# Exploring a minibinder against a HEPN domain protein

The binder covers a mostly helical surface of the SAV-6107-like HEPN domain-containing protein from Actinomycetota, where arginines lie among leucines, glutamates and neutral polar residues. All structures and changes in binding described here come from computation, and none has been checked by experiment.

Target sequence, possibly one domain of the protein: MTTGNAIETKVVVDAHRLLDQAIRIADDGDLVADRAERYRLYYLAALRTAGAALAVLESRRRAPRGQRNAWVRLGAQGSTAPESGVERFADFFAAHSVVRQRIETGLVHDVEQAAVARLRVGLTDFIATTESILADYEQGKASSESRTA

Starting minibinder, 72 residues: SEARRQIRELERRFRRVKRSRDPEAVEEGLVAIFLGALDLQDNYPPDDEATEMLEELRRAVKAFRRRQRRRQ

Predicted starting complex, target first:
């Protein structure tokens, strides 16, 4: 019997592509000595990871009206579907977006190694959570009670 | 798309700022455009074209800003 259209192939392809990009950007960041550039790369990897998570999550639940910010959208998904585990990442990375802006504009010259390390640990956890979300989507697990196509 | 429209608006503003003869106004404009581009990065992570456009704009603004500072 077929996989039917319970899952959208484009969602799976896009999410995998974005996760692959996130992992590559993170690996590139691991090789960079400059702390500000490492911070920037880890944050960009987090955005790719958010794109993958949102591709899956928003295929089933529309984003809030008028909202575009990835972290706000991710937070809404986490509040509505707590089993996804993404709400804490939305809060975490939204805070880092502000710090990233200050670093990139030159308002902050010193980037603490601990801050870079905390961002990298959060990124690792977020990638793993998003991989689980995608794996569950591919297997149709989310449709067992809530239904599906 | 809305993302590409907003990016093109930032690109138009960048072209205008580059023509200004007031160095202080140029720096202020470049920072504002840069911050706008960073804000848009948070808005459209699934859109590959918008992402590429934003990275190109960010790099161009940063490079121009660096050239302007060397003239000081």

Each variant is made from, and compared with, the best design so far. Target residues are labelled as such; all others belong to the binder.

## 1. p.Gln6Arg

Problem: Gln6, in helix 1, grazes target Arg68. What does arginine do here?

Solution: It is expected to reduce affinity sharply, and the starting design stays. No reliable bound arrangement emerges, though repulsion between the two arginines is a plausible cause.

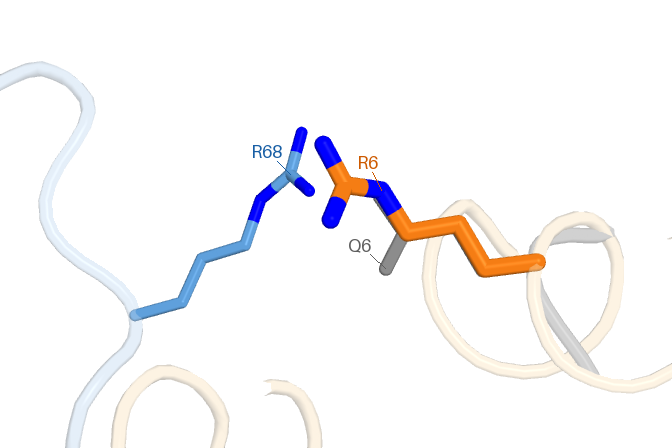
The p.Gln6Arg variant overlaid on the earlier design's pose near target Arg68, with the old side chain gray, the new one orange and target residues blue. These views use one predicted model apiece and draw its polar contacts as dashes; the discussion ignores those that don't recur across predictions.

## 2. p.Asp42Ala

Problem: Asp42, in helix 2, hydrogen-bonds to target Tyr43 and Ser97, forms a salt bridge with target Arg100 and shares a backbone hydrogen bond with target Ala70. How does alanine compare?

Solution: The edit is predicted to be very harmful and is dropped. The binder cannot be placed with confidence, probably because alanine lacks the carboxylate that joins those target side chains.

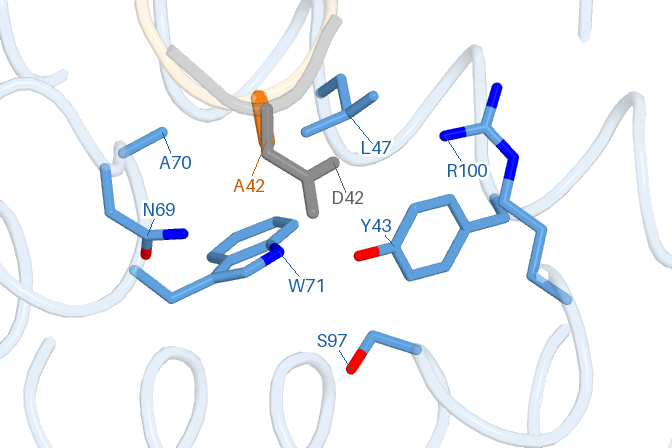
Edit p.Asp42Ala among target Tyr43, Ala70, Ser97 and Arg100.

## 3. p.Asp42Lys + p.Asn43Glu

Problem: Next to Asp42 and its polar network, Asn43 rests against target Arg68 and hydrogen-bonds through its backbone to target Arg73. What if they become lysine and glutamate?

Solution: The pair is predicted to impair binding severely and is discarded. No dependable complex is modelled. Lysine may repel target Arg100, but the two edits' effects cannot be separated.

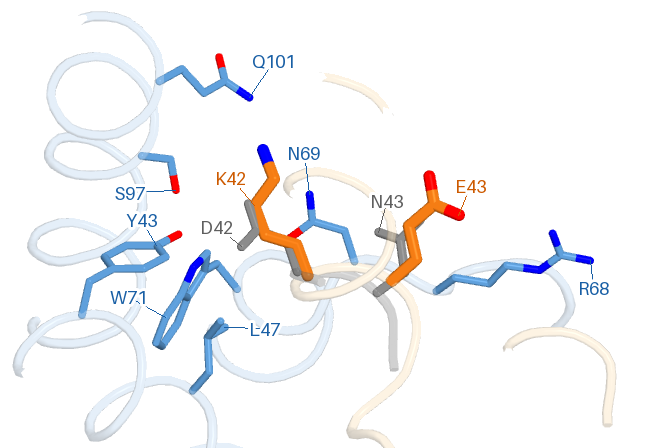
Edits p.Asp42Lys + p.Asn43Glu near target Tyr43, Arg68 and Ser97.

## 4. p.Asp39Asn + p.Arg58His

Problem: Asp39, in helix 2, brushes target Gln101. Arg58, in helix 3, pairs with target Glu104 while lying against the like-charged target Arg40. What do asparagine and histidine change?

Solution: They are predicted to be harmless but bring no clear gain, so neither is kept. Asn39 hydrogen-bonds to target Gln101 and His58 to target Glu104. New bonds and less repulsion at position 58 may offset the lost salt bridge.

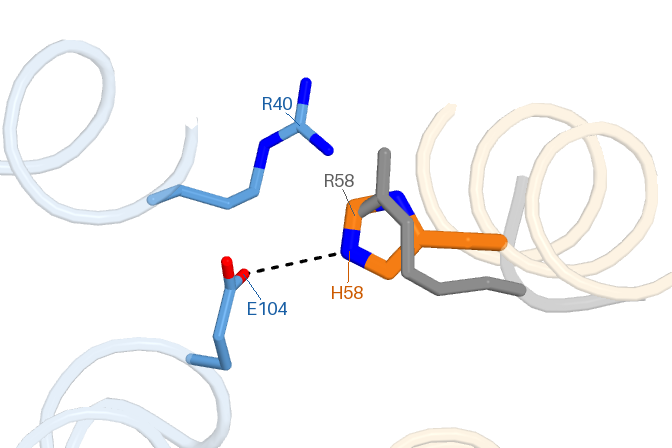
Edit p.Arg58His with target Arg40 and Glu104.

## 5. p.Asp39Gly + p.Glu55Tyr

Problem: Asp39 hardly reaches target Gln101, whereas Glu55, in helix 3, forms a salt bridge with target Arg40. How do glycine and tyrosine fare?

Solution: This variant is expected to reduce affinity and is set aside. Gly39 has no lasting contact, and Tyr55 only skims target Arg40. The missing charge pair may be responsible, and glycine could also loosen the helix.

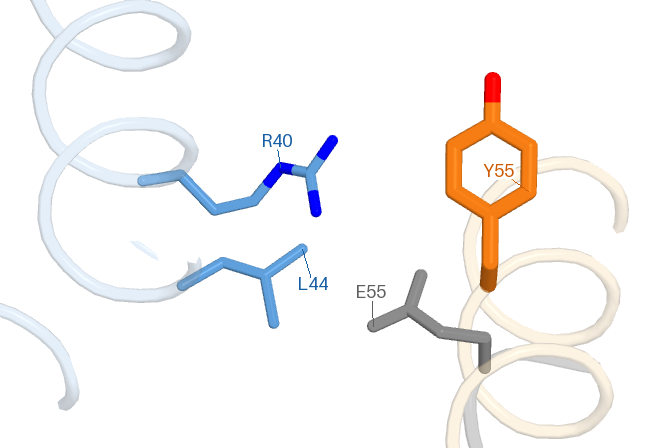
Edit p.Glu55Tyr beside target Arg40 and Leu44.

## 6. p.Glu2Ile + p.Asp48Arg

Problem: Salt bridges link Glu2, in helix 1, to target Arg68, and Asp48, in helix 3, to target Arg17. What happens with isoleucine and arginine?

Solution: Binding is predicted to be greatly impaired, and both edits are dropped. The binder's placement becomes uncertain. A positive charge facing target Arg17 may contribute, as may the loss of Glu2.

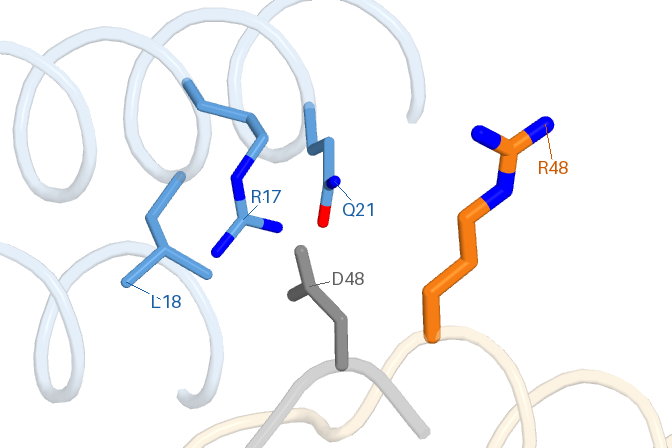
Edit p.Asp48Arg near target Arg17, Leu18 and Gln21.

## 7. p.Tyr44Asp

Problem: Tyr44, in the loop after helix 2, leans on target Arg68. What is the effect of aspartate?

Solution: The edit is predicted to be harmful and is not kept. Asp44 gains a salt bridge with target Arg73, but Asp42 loses its hydrogen bonds to target Tyr43 and Ser97. The new pairing may draw this segment out of position.

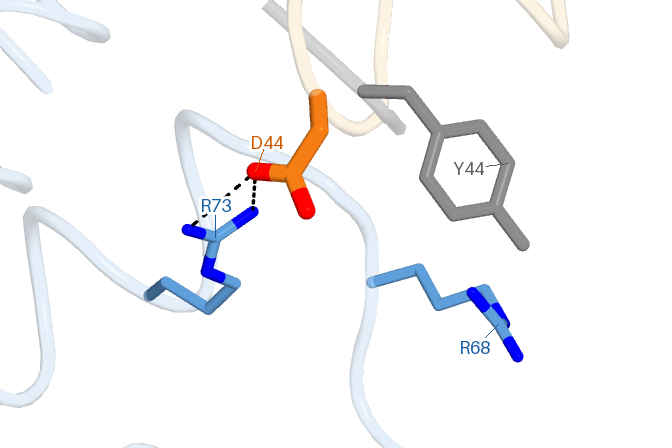
Edit p.Tyr44Asp with target Arg68 and Arg73.

## 8. p.Leu38Phe + p.Glu55Ile

Problem: Leu38, in helix 2, sits against target Arg100, Gln101 and Glu104, while Glu55 pairs with target Arg40. What follows from phenylalanine and isoleucine?

Solution: A large reduction in affinity is expected, so the starting design remains. With no trustworthy bound structure, crowding at position 38 and the missing charge at 55 are only possible explanations.

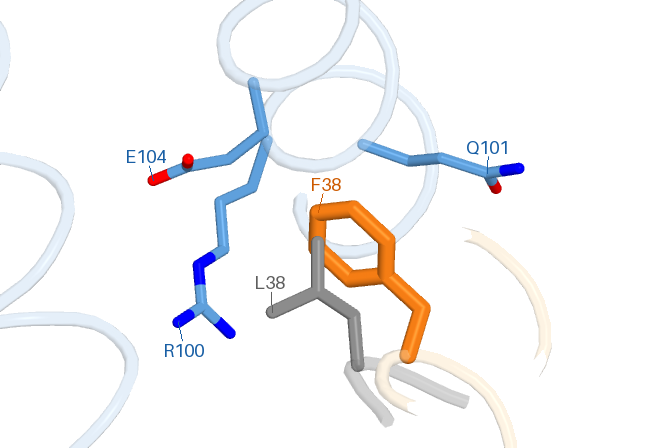
Edit p.Leu38Phe beside target Arg100, Gln101 and Glu104.

## 9. p.Ala37Ile + p.Leu38Asn

Problem: Ala37, in helix 2, has no stable target contact. Leu38 hydrogen-bonds through its backbone to target Arg100, besides packing there. How do isoleucine and asparagine compare?

Solution: Together they are predicted to improve binding greatly, making this the best design so far. Asn38 keeps the backbone bond and adds a side-chain hydrogen bond to target Arg100, while Ile37 remains off the interface. An amide may suit this polar patch better than leucine, although neither edit is tested alone.

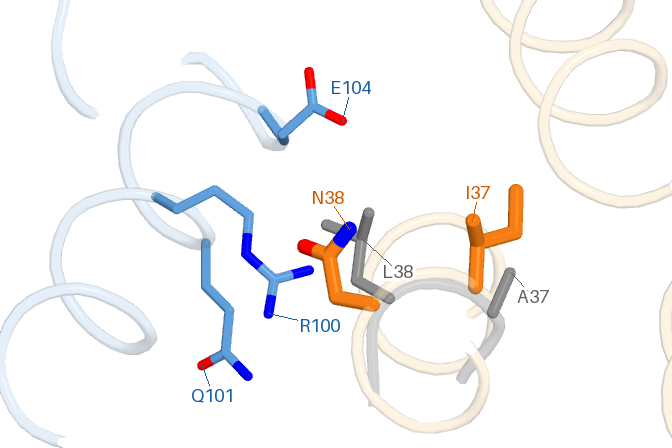
Edits p.Ala37Ile + p.Leu38Asn with target Arg100, Gln101 and Glu104.

## 10. p.Thr51Ala

Problem: Thr51, in helix 3, touches and hydrogen-bonds to target Arg48. What does alanine do?

Solution: It is expected to enhance affinity and is carried forward. Ala51 scarcely meets target Arg48, but Pro45 now contacts target Leu47. Alanine favors helices, and its small size may let the nearby loop settle closer.

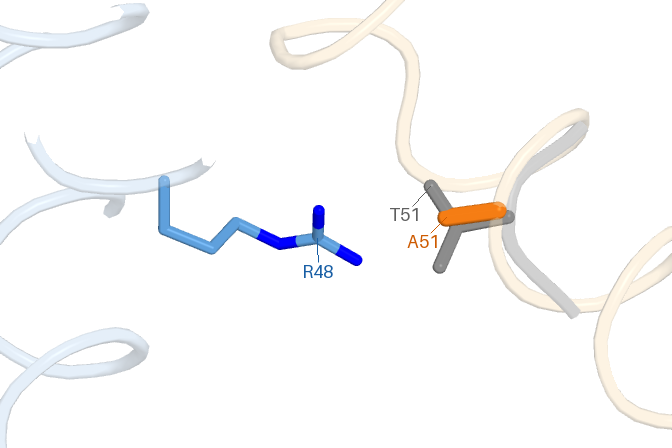
Edit p.Thr51Ala beside target Arg48.

## 11. p.Asp42Gln + p.Asp48Ser

Problem: Asp42 and Asp48 form salt bridges with target Arg100 and Arg17, respectively. What if both become neutral but stay polar?

Solution: The change is predicted to be very harmful and is discarded. No convincing complex emerges. Given variant 2, loss of the short, charged Asp42 is the likelier cause.

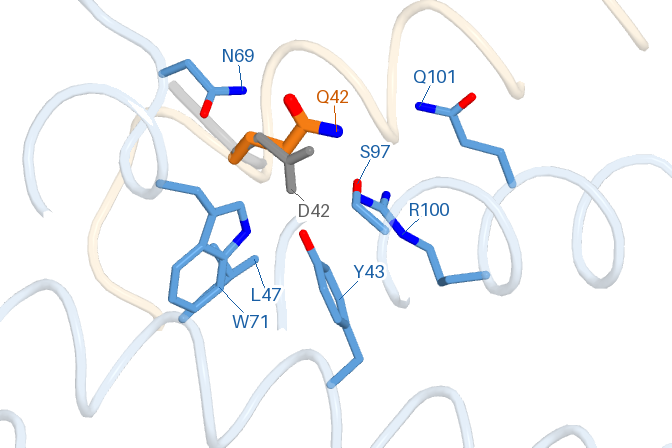
Edit p.Asp42Gln, with the variant overlaid on the earlier design's pose, near target Tyr43, Ser97 and Arg100.

## 12. p.Ala3Leu

Problem: Ala3, in helix 1, makes no persistent contact with the target. How does leucine fare?

Solution: It is predicted to impair binding, so alanine stays. Leu3 also lacks a steady partner, while Pro45 leaves target Leu47 and Asp48 loses its bridge to target Arg17. The contacts do not reveal how this edit would cause those shifts.

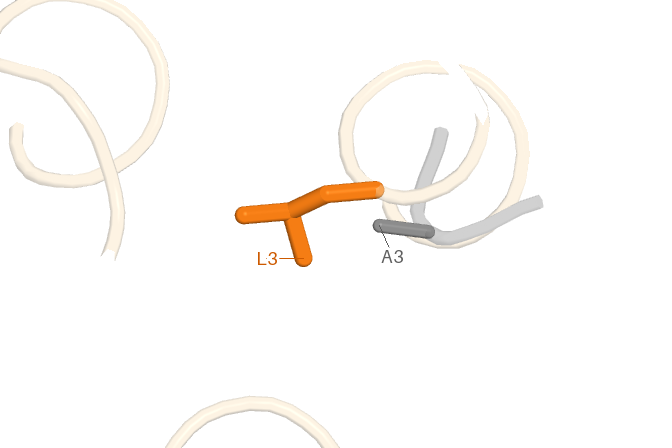
Edit p.Ala3Leu, with no target residue close enough to draw.

## 13. p.Asp47Thr

Problem: Asp47, in the loop before helix 3, has no regular partner on the target. What happens with threonine?

Solution: Affinity is expected to fall, and the edit is dropped. Thr47 finds no partner either, so the contacts leave this result unexplained.

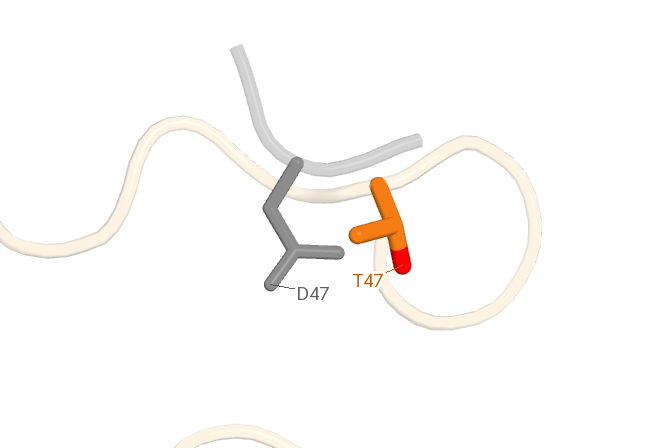
Edit p.Asp47Thr, with no target residue within drawing range.

## 14. p.Ala51Asp + p.Glu55Lys

Problem: Ala51 lightly touches target Arg48, and Glu55 pairs with target Arg40. What comes of rearranging the charges with aspartate and lysine?

Solution: The variant is expected to reduce affinity substantially and is set aside. Asp51 forms a salt bridge with target Arg48, but Lys55 holds no steady contact. Turning attraction to target Arg40 into repulsion may outweigh the new bridge.

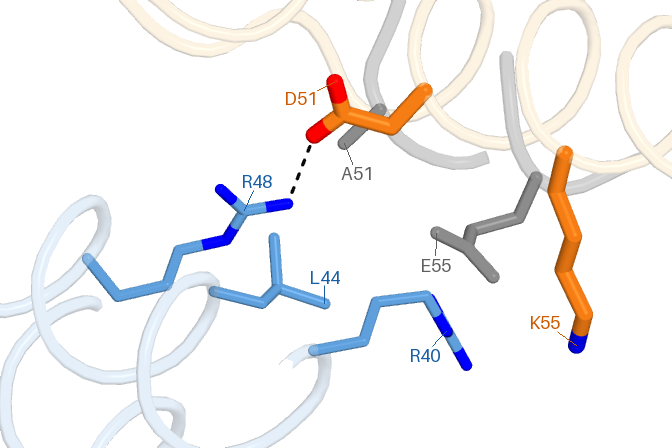
Edits p.Ala51Asp + p.Glu55Lys near target Arg40, Leu44 and Arg48.

## 15. p.Asn38Tyr + p.Asn43Tyr

Problem: Asn38 lies against target Arg100 and Gln101. Asn43 contacts target Arg68 and hydrogen-bonds to the backbone of target Asn69. What do tyrosines do at both sites?

Solution: They are predicted to impair binding markedly, and neither is kept. Tyr38 hydrogen-bonds to target Glu104, but the bonds to target Arg100 and Asn69 disappear. The rings may be too bulky for helix 2 to sit closely.

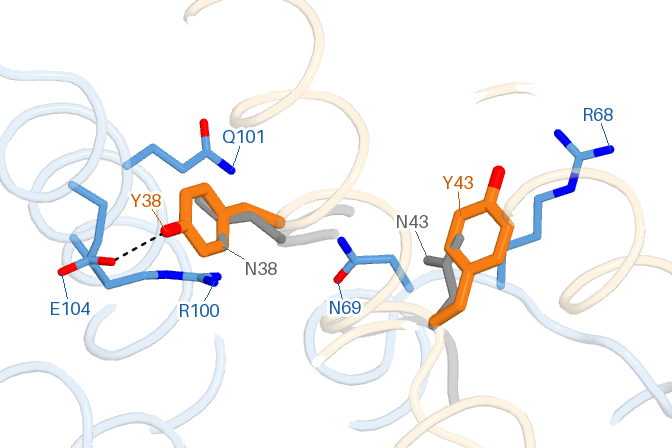
Edits p.Asn38Tyr + p.Asn43Tyr with target Arg68, Asn69, Arg100 and Glu104.

## 16. p.Pro46Asp + p.Asp48Leu

Problem: The loop residue Pro46 grazes target Arg17 and Leu18, and Asp48 pairs with that same arginine. How do aspartate and leucine compare?

Solution: The pair is predicted to be helpful and gives the best design so far. Leu48 nestles against target Arg17, Leu18 and Gln21, while Asp46 only brushes target Leu18 and Gly51. Nonpolar packing may be worth more here than the salt bridge, though Asp46 could also contribute.

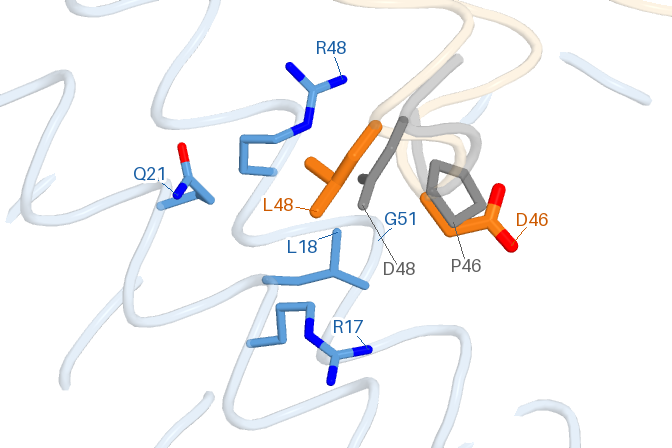
Edits p.Pro46Asp + p.Asp48Leu near target Arg17, Leu18, Gln21 and Gly51.

## 17. p.Asp42Ile + p.Pro45Ile

Problem: Asp42 bonds to target Tyr43, Ser97 and Arg100, and the loop residue Pro45 covers target Leu47, Gly51 and Ala70. What if both become isoleucine?

Solution: This is expected to reduce affinity and is not adopted. Ile42 keeps the backbone bond with target Ala70 but trades the side-chain bonds for packing against target Leu47 and Asn69. Ile45 additionally reaches target Ala50. The extra packing may partly compensate for the missing carboxylate.

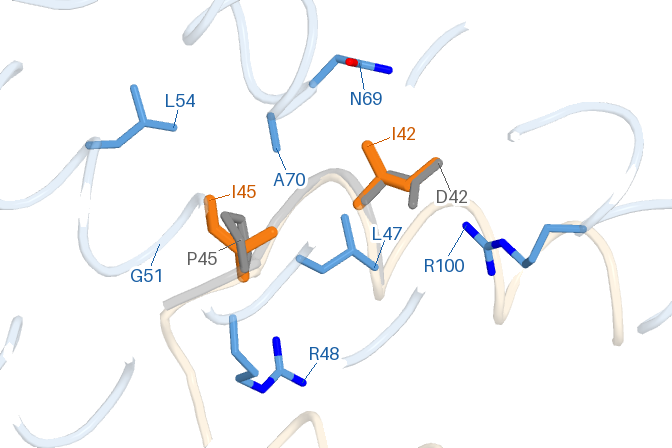
Edits p.Asp42Ile + p.Pro45Ile among target Leu47, Gly51, Asn69, Ala70 and Arg100.

## 18. p.Asn43Ser

Problem: Asn43, at the end of helix 2, makes hydrogen bonds with target Arg68 and Asn69. What does serine change?

Solution: It is predicted to leave binding about the same, so asparagine stays. Ser43 loses those bonds but still rests against target Arg68, suggesting that they add little.

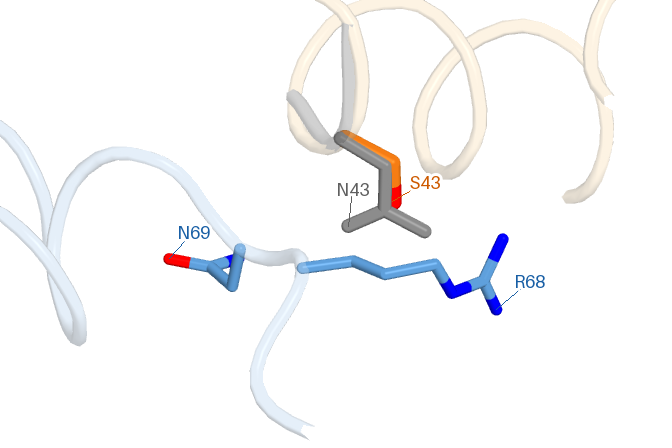
Edit p.Asn43Ser beside target Arg68 and Asn69.

## The final design and what the target wants

The best design overall is variant 16, carrying p.Ala37Ile + p.Leu38Asn + p.Pro46Asp + p.Asp48Leu + p.Thr51Ala. It is predicted to bind far better than the starting design, with a confidently modelled interface.

Final sequence: SEARRQIRELERRFRRVKRSRDPEAVEEGLVAIFLGINDLQDNYPDDLEAAEMLEELRRAVKAFRRRQRRRQ

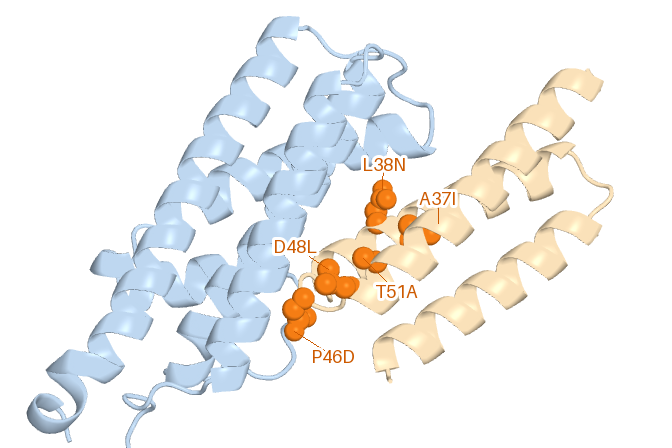
The whole final complex, with the target pale blue, the binder pale orange and side chains that differ from the start as orange spheres.

The predictions favor a polar core on helix 2: aspartate at 42 to engage target Tyr43, Ser97 and Arg100, and a compact amide at 38 beside target Arg100, introduced together with Ile37. Around it, Val31, Phe34 and Leu35 cover the patch formed by target Gln101, Glu104 and Thr105. In the loop, Tyr44 leans on target Arg68 and Pro45 on target Leu47, Gly51 and Ala70.

On helix 3, they favor leucine at 48, accompanied by Asp46, against target Arg17, Leu18 and Gln21. They also favor a small alanine at 51 and glutamate at 55 facing target Arg40. Serine at 43 appears tolerated, as does histidine at 58 combined with Asn39.

The predictions disfavor variants that replace Asp42 or Glu55, put aromatic rings at 38 or aspartate at 44, or bring positive charges toward target arginines from positions 6, 42, 48 or 55, though much of this evidence comes from paired edits. They also favor keeping Ala3 and Asp47, even though neither steadily touches the target.